Nanobody variants against a thioredoxin-like protein from Sharpea

The binder covered a surface of loops and neighboring helices on the thioredoxin-like fold domain-containing protein from Sharpea. The site included a run of tyrosines, adjacent acidic and basic residues, and a largely nonpolar patch of methionine, glycine, cysteine and proline.

Target sequence: MKKITWFYMNGCPYCRNGEKAFDEILKEHPEYKAIPISKVDERKEVAFANAHDYYYVPTLYLDEEKAYECSPQDHFDDIKQHFEEVLKKAFE

Starting nanobody (VHH) sequence: QVQLVESGGGVVQPGRSLRLSCAASGFIDSIYSMGWYRQAPGKQRELVASIRAYLRSANYADSVKGRFTISRDNSKNTMYLQMNSLKPEDTAVYYCATDAYGRDSVEFYWGQGTQVTVSS

Predicted complex (target, then binder):
Amino acid sequence: MKKITWFYMNGCPYCRNGEKAFDEILKEHPEYKAIPISKVDERKEVAFANAHDYYYVPTLYLDEEKAYECSPQDHFDDIKQHFEEVLKKAFE
Amino acid sequence: QVQLVESGGGVVQPGRSLRLSCAASGFIDSIYSMGWYRQAPGKQRELVASIRAYLRSANYADSVKGRFTISRDNSKNTMYLQMNSLKPEDTAVYYCATDAYGRDSVEFYWGQGTQVTVSS
């Protein structure tokens, strides 16, 4: 399984949607709980976040490659679809 | 609430440089991105450059890449736009703007604008 690195910022509504989407996906796919996931608060881990090339949050990496970066136009369903695609790839 | 105050505009000849400043105050911890927009007479306001509040990540409009540099001094809560090799087409009112997280949405705040005029 590949590792997911999940960048977020407290107070971000897109990040709240990402967490809600993640919870829904795990209910639908309990096997995804085995995926190693590192959640990174970009304001606490500034140097680590700056070593990665992203602008918007939430952003998901699969190992060392960016797999999803949220767009300002992404609604809950968009965020959930992209989270699910990344989780599926990590689990494969 | 976030308040934004721009400075540094003026009249310059083509090929010269200007540096714009934007000082942010109020609830600045909610800001995640700051940027510069510009509006020429009779045109729509357009993004020029933006930068993450505490990260180095920045975006630029294609028309200014290589000539303009956005930066931030976190100790002063101040954002800068260094404008080199200015062209008459850069003439516009330049607005400082922020994206800040509110209770249920992203909130967008504008400054009052500063005039930049590039002419011989």

Residues were numbered sequentially along each chain, not by an antibody scheme. All structures and binding outcomes were computed, and none was measured.

Trial 1 made Tyr32→Phe in CDR1, where the tyrosine lay against target Met9. Predicted engagement with the target intensified greatly, and the variant became the running best. Phe32 packed against target Tyr55 and Tyr56 instead, suggesting that the ring settled more readily among these aromatics without its hydroxyl.

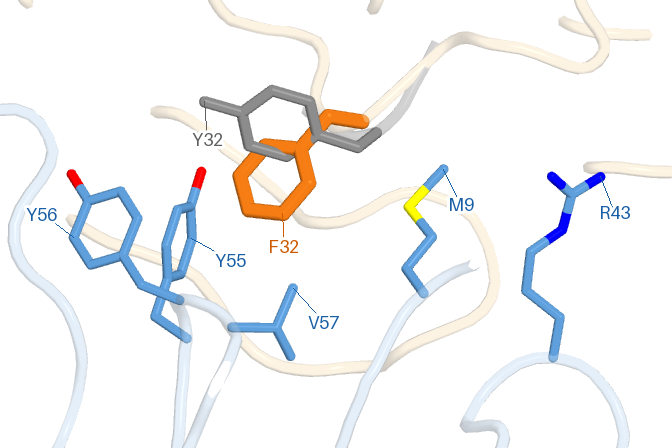
Tyr32→Phe is shown with the old side chain gray, the new one orange, and target residues including Met9, Tyr55 and Tyr56 blue. Each close-up shows one of several predicted models, with close polar atoms joined by dashes; the text goes by what most predictions agree on, which may be fewer bonds.

Trial 2 combined Asp29→Leu with Tyr101→Phe. Binder Asp29 had a backbone hydrogen bond to target Arg43, while Tyr101 in CDR3 covered target Met9, Gly11, Cys12 and Pro13. The variant was predicted to perform far worse than the running best. No reliable pose emerged, leaving the responsible replacement unclear.

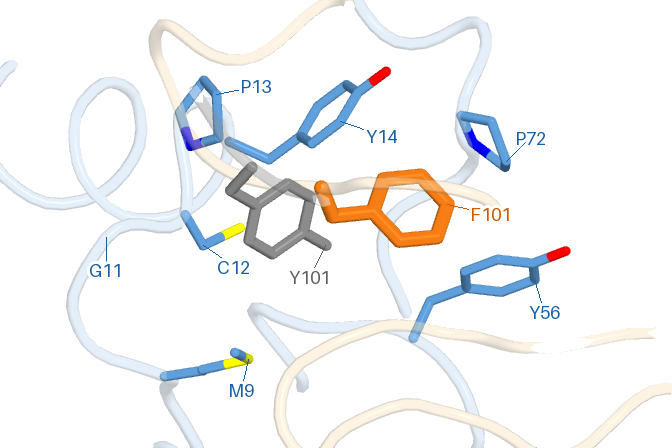
Tyr101→Phe is overlaid on the earlier pose beside target Met9, Cys12 and Pro13.

Trial 3 paired Tyr101→Phe, over that same patch, with Ser105→Gly, whose serine grazed target Pro13. Modelled binding improved, and both replacements were kept. Phe101 retained the tyrosine's contacts, Gly105 made no lasting contact, and binder Arg103 lost its backbone hydrogen bond to target Arg16. These contacts did not explain the gain, but the result pointed to Asp29→Leu as the likelier liability in trial 2.

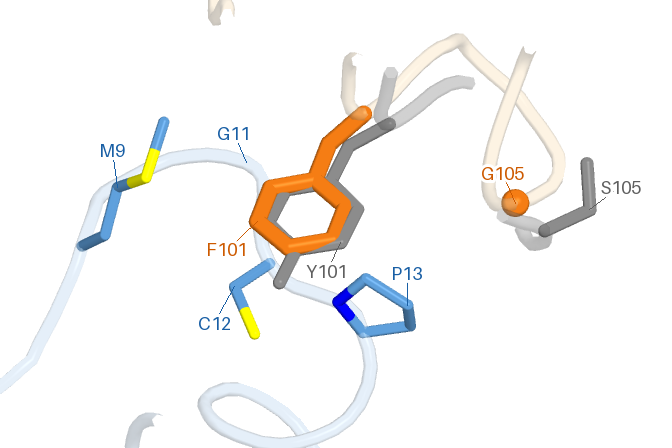
Tyr101→Phe and Ser105→Gly are shown with target Met9, Gly11, Cys12 and Pro13.

Trial 4 made Ser33→Tyr at a CDR1 serine that now only brushed target Tyr55. The binder was expected to grip far more loosely than the running best. It could not be placed with confidence, perhaps because there was no room for another ring beside the target's tyrosines.

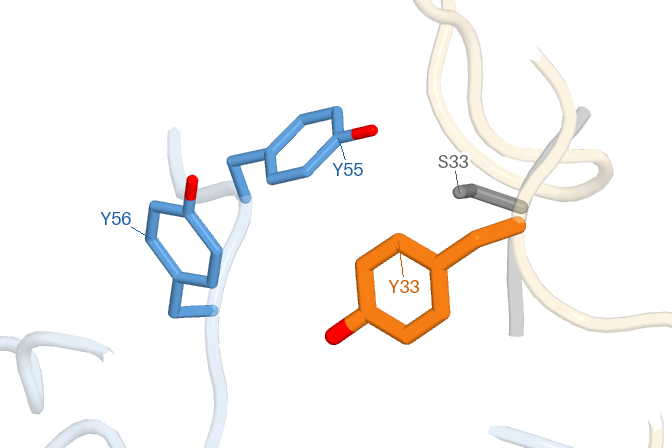
Ser33→Tyr is overlaid on the earlier pose beside target Tyr55 and Tyr56.

Trial 5 combined Ala58→Thr, at the edge of target Tyr55, with Phe101→Tyr over the patch around target Pro13. Predicted engagement remained about steady, and the running best was unchanged. Both positions kept their contacts, although binder Arg56 lost a hydrogen bond to the backbone of target Asn50. Either ring apparently suited position 101.

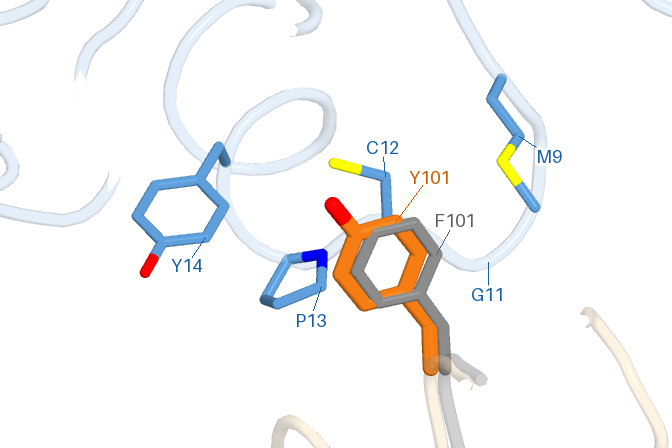
Phe101→Tyr is shown with target Met9, Cys12, Pro13 and Tyr14.

Trial 6 made Asp99→Glu and Arg103→Glu, at CDR3 positions without persistent target contacts. The variant was predicted to perform better and became the running best. Neither glutamate engaged the target steadily, but binder Tyr54 gained a hydrogen bond to target Arg43. An indirect effect of charge or loop shape was plausible, though neither replacement was tested alone.

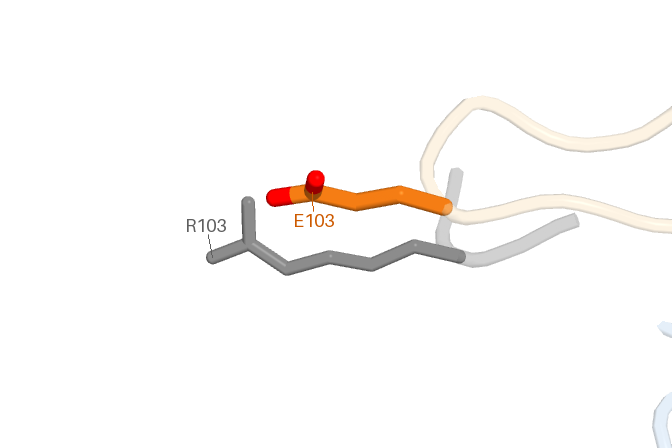
Arg103→Glu is shown with no target residue near enough to draw.

Trial 7 combined Leu55→Arg with Phe101→Ile. The CDR2 leucine rested on target Asn50 and Tyr54, and the phenylalanine covered the patch around target Pro13. Computed binding became far worse, and no dependable pose was found. Added charge at a packing position, loss of the broad ring, or both could have been responsible.

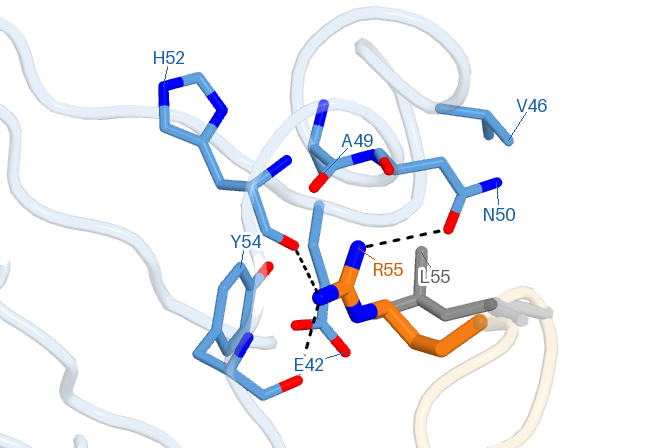
Leu55→Arg is shown with target Glu42, Asn50 and Tyr54.

Trial 8 made Ser50→Gly and Arg52→Phe in CDR2. The serine hydrogen-bonded to target Tyr55, while the arginine packed against that tyrosine, bonded to its backbone and formed a salt bridge with target Glu42. The expected grip was far looser than that of the running best. The pose was uncertain, but neither new side chain could have supplied those polar interactions.

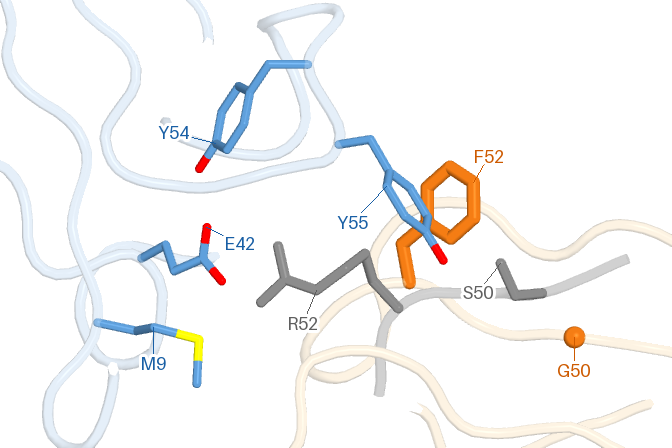
Ser50→Gly and Arg52→Phe are shown with target Glu42, Tyr54 and Tyr55.

Trial 9 made Leu55→Ile at the contact with target Asn50 and Tyr54. Predicted engagement faded. Ile55 still met target Tyr54 but exchanged Asn50 for Glu42. Because the two side chains are equal in size and both nonpolar, the position of the branch probably mattered.

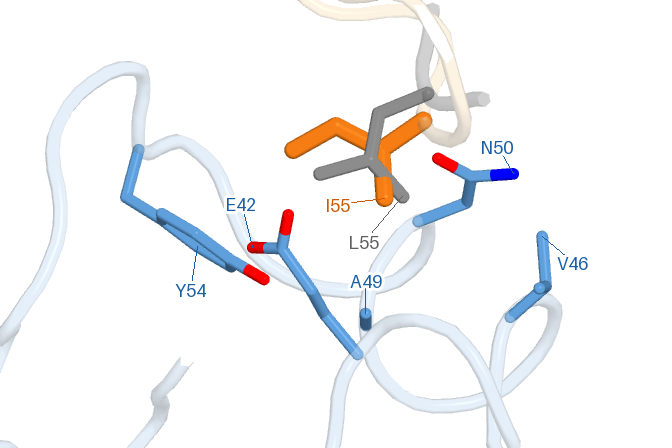
Leu55→Ile is shown with target Glu42, Asn50 and Tyr54.

Trial 10 paired Ile31→Met, at a glancing contact with target Met9, with Arg52→Glu, at the residue linking target Glu42 and Tyr55. The variant was predicted to perform far worse than the running best and had no trustworthy pose. Repulsion from target Glu42 was a likely cause, although the methionine could not be excluded.

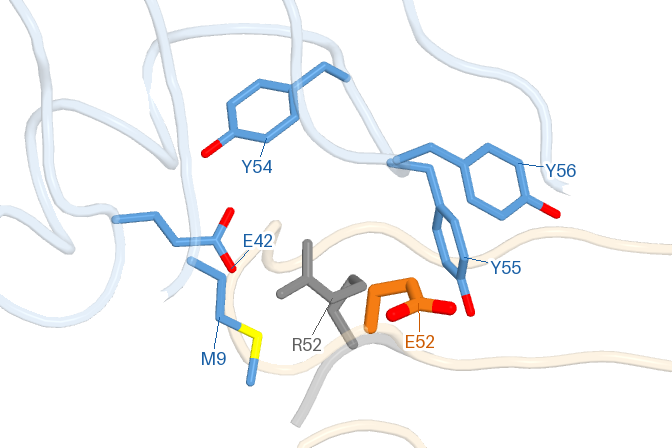
Arg52→Glu is overlaid on the earlier pose beside target Glu42 and Tyr55.

Trial 11 made Tyr54→Arg and Asn59→Glu. Binder Tyr54 packed against and hydrogen-bonded to target Arg43, and binder Asn59 lay on target Tyr55. Modelled binding fell sharply, leaving the binder's placement unresolved. An arginine facing another arginine and a carboxylate against an aromatic ring could each have been unfavorable.

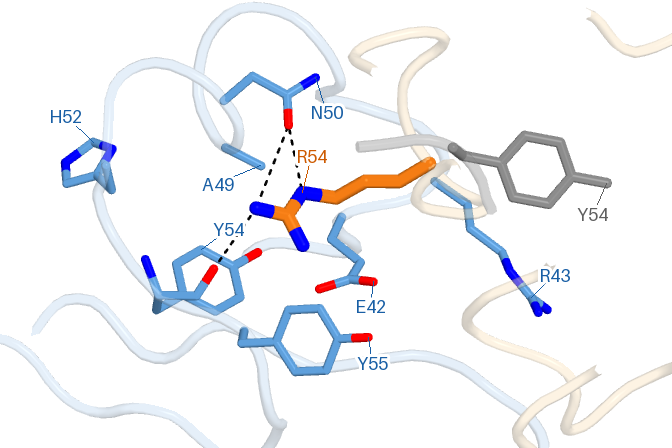
Binder Tyr54→Arg is shown with target Glu42, Arg43 and Tyr55.

Trial 12 made Gly105→Asp, where the glycine skimmed target Pro13. The binder was expected to grip about as tightly as the running best, which was retained. Asp105 had no stable contact, while binder Glu103 gained a backbone hydrogen bond to target Arg16. This peripheral position seemed to tolerate a charge.

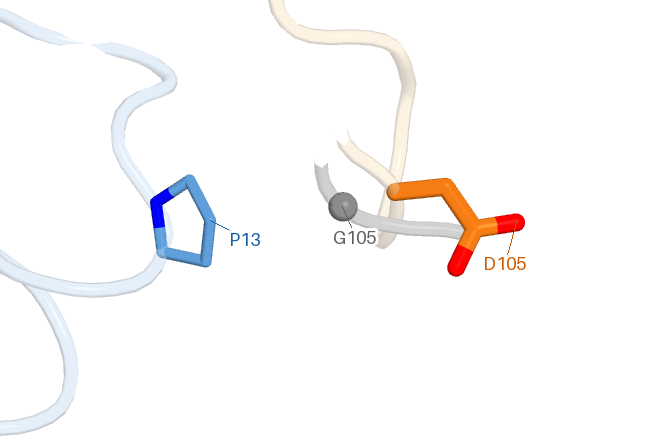
Gly105→Asp is shown with target Pro13.

Trial 13 combined Arg56→Ser with Val106→Leu. The arginine lay against target Asn50 and made a backbone hydrogen bond to it, while the valine scarcely reached target Tyr14. Predicted engagement weakened. Ser56 kept the backbone bond and also bonded through its side chain, Leu106 met target Pro72, and binder Phe101 reached target Tyr14. These gains may have been outweighed by losing the arginine's packing and the hydrogen bond from binder Tyr54 to target Arg43.

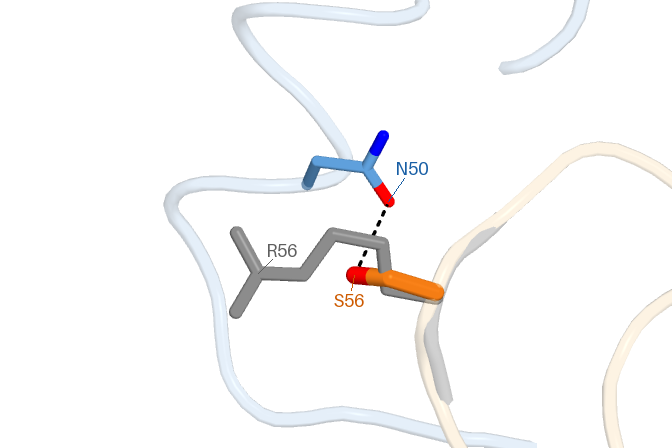
Arg56→Ser is shown with target Asn50.

Trial 14 made Ser30→Thr and Ser57→Asn. Binder Ser30 lightly touched target Met9 and Arg43, while Ser57 bonded to the backbone of target Tyr54 and packed against target Tyr55. The variant was predicted to perform worse than the running best. Thr30 made only faint contacts. Asn57 added a bond to the backbone of target His52, but its packing moved to target Tyr54, and the hydrogen bond to target Arg43 was lost. The larger amide may have fitted less well than serine.

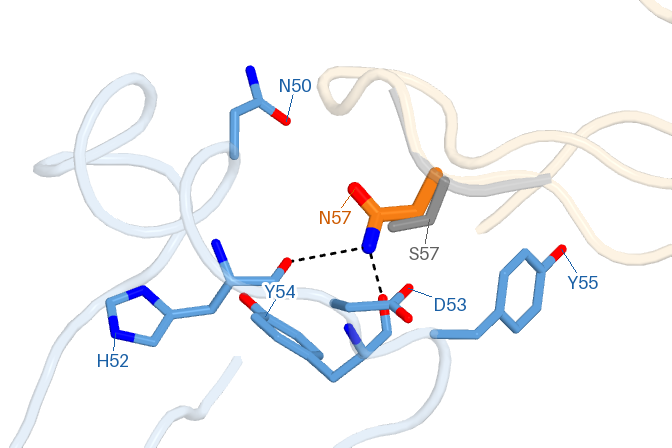
Ser57→Asn is shown with target His52, Tyr54 and Tyr55.

Trial 15 paired Ser30→Arg, on the fringe of target Met9 and Arg43, with Leu55→Glu, at the contact with target Asn50 and Tyr54. Computed binding became much worse, and the pose shifted. Arg30 remained marginal, and Glu55 only grazed target Asn50. Binder Ser33 and Glu99 gained hydrogen bonds to target Tyr55, but binder Ser50, Arg56 and Ser57 lost their bonds to the target. Replacing nonpolar packing with a charge probably unseated CDR2.

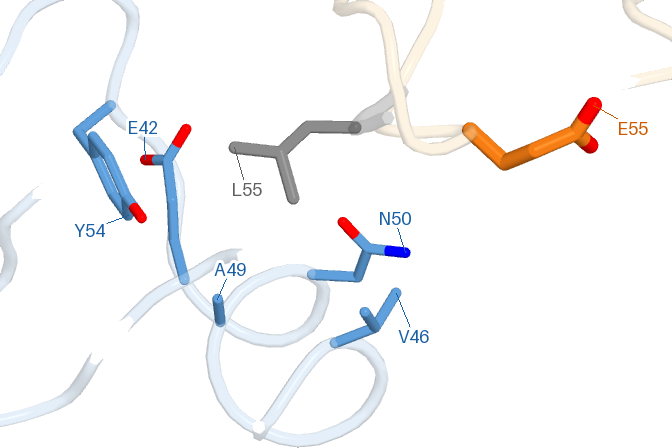
Leu55→Glu is shown with target Glu42, Asn50 and Tyr54.

Trial 16 made Phe32→Tyr at the ring resting on target Tyr55 and Tyr56. The expected grip was looser than that of the running best. The ring returned to target Met9, and the hydrogen bond to target Arg43 disappeared. As in trial 1, the hydroxyl seemed to disfavor packing among the target's tyrosines.

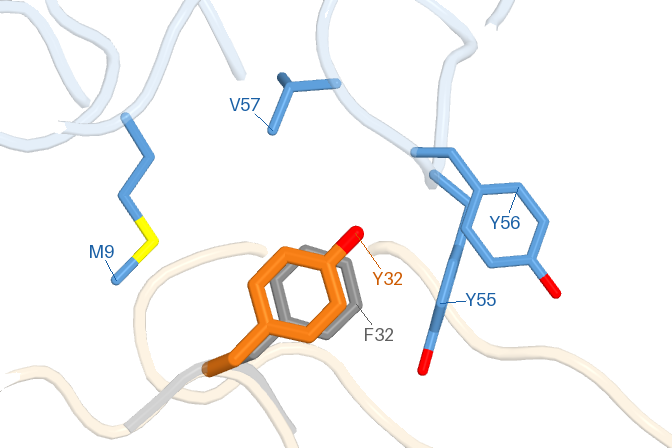
Phe32→Tyr is shown with target Met9, Tyr55 and Tyr56.

Trial 17 made Asn59→Asp, where the amide lay on target Tyr55. Predicted engagement faded greatly. Asp59 kept that contact and binder Phe32 added one with target Met9, while the hydrogen bond to target Arg43 was lost. With shape nearly unchanged, the likely cost was partly burying a negative charge against the ring.

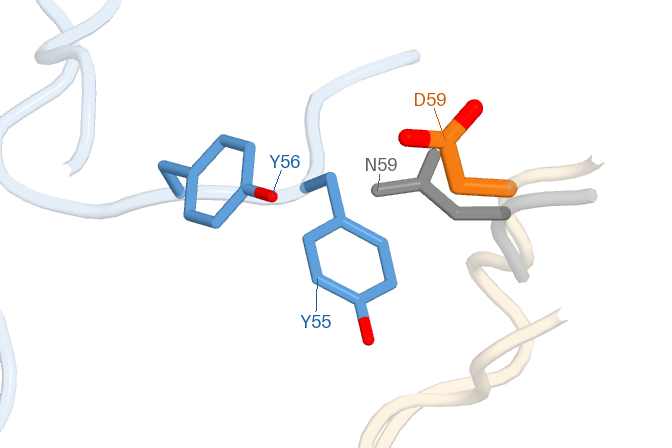
Asn59→Asp is shown with target Tyr55 and Tyr56.

Trial 18 combined Phe32→Tyr, at the contact with target Tyr55 and Tyr56, with Tyr54→Val, at the binder's partner for target Arg43. The variant was predicted to perform worse than the running best. Tyr32 moved to target Met9 and bonded to the backbone of target Tyr55. Val54 touched target Arg43 and Val46 without a hydrogen bond, and binder Leu55 slid from target Asn50 to Ala49. Since Phe32→Tyr was unfavorable alone, the valine's share was unclear.

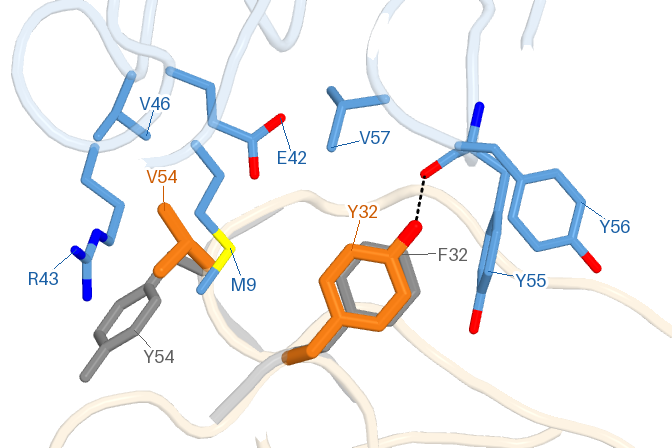
Binder Phe32→Tyr and Tyr54→Val are shown with target Met9, Arg43, Val46 and Tyr55.

Trial 19 made Ser57→Ile and Val106→Tyr. The serine bonded to the backbone of target Tyr54 and lay against target Tyr55, while the valine brushed target Tyr14. Modelled binding got far worse. Ile57 packed against target Tyr54 and Tyr55, and Tyr106 against target Tyr14, Tyr56 and Pro72. The added packing apparently did not compensate for losing the serine's hydrogen bond and the bond to target Arg43, though the replacements were not separated.

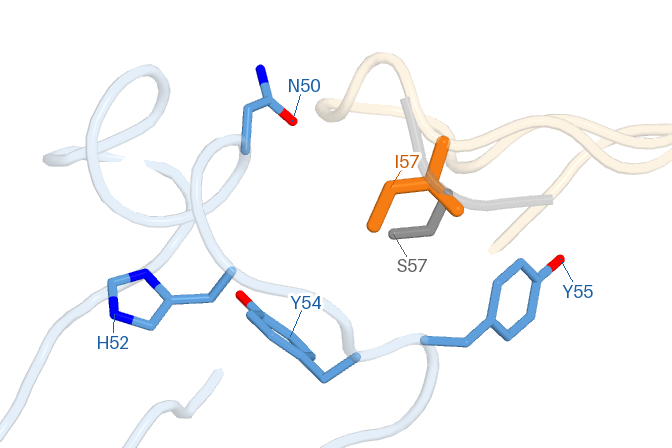
Ser57→Ile is shown with target His52, Tyr54 and Tyr55.

The best design overall came from trial 6 and carried Tyr32→Phe, Asp99→Glu, Tyr101→Phe, Arg103→Glu and Ser105→Gly. Its interface was modelled with confidence, and its predicted binding was far better than that of the start.

Final sequence: QVQLVESGGGVVQPGRSLRLSCAASGFIDSIFSMGWYRQAPGKQRELVASIRAYLRSANYADSVKGRFTISRDNSKNTMYLQMNSLKPEDTAVYYCATEAFGEDGVEFYWGQGTQVTVSS

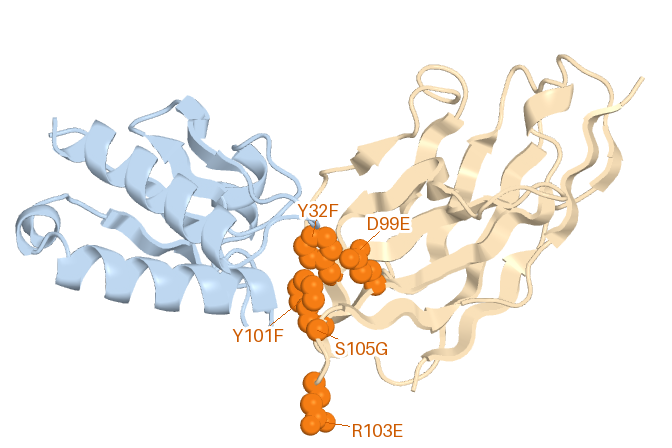
The final complex is shown with the target pale blue, the binder pale orange, and side chains differing from the start as orange spheres.

The predictions favored a binder built around target Tyr55. In CDR1 this meant phenylalanine rather than tyrosine at 32 and a small residue at 33. CDR2 carried most of the interface, with Ser50 and Ser57 as small hydrogen-bonding partners for the target's tyrosine loop and a neutral Asn59 against its Tyr55. Binder Arg52 paired with target Glu42, binder Tyr54 with target Arg43, and binder Arg56 with target Asn50, while leucine was preferred at 55. In CDR3, either aromatic ring tried at 101 covered the patch around target Pro13. The preferences at 32, 33, 55 and 59 were the firmest, because single replacements tested them.

The predictions disfavored bulk at binder position 33, isoleucine at 55 and an acid at 59. Paired replacements also argued against charge at 55, larger side chains at 57, and removal of Asp29, Arg52 or the ring at 101. Acidic residues were better accommodated at 99, 103 and 105, outside the core of the interface.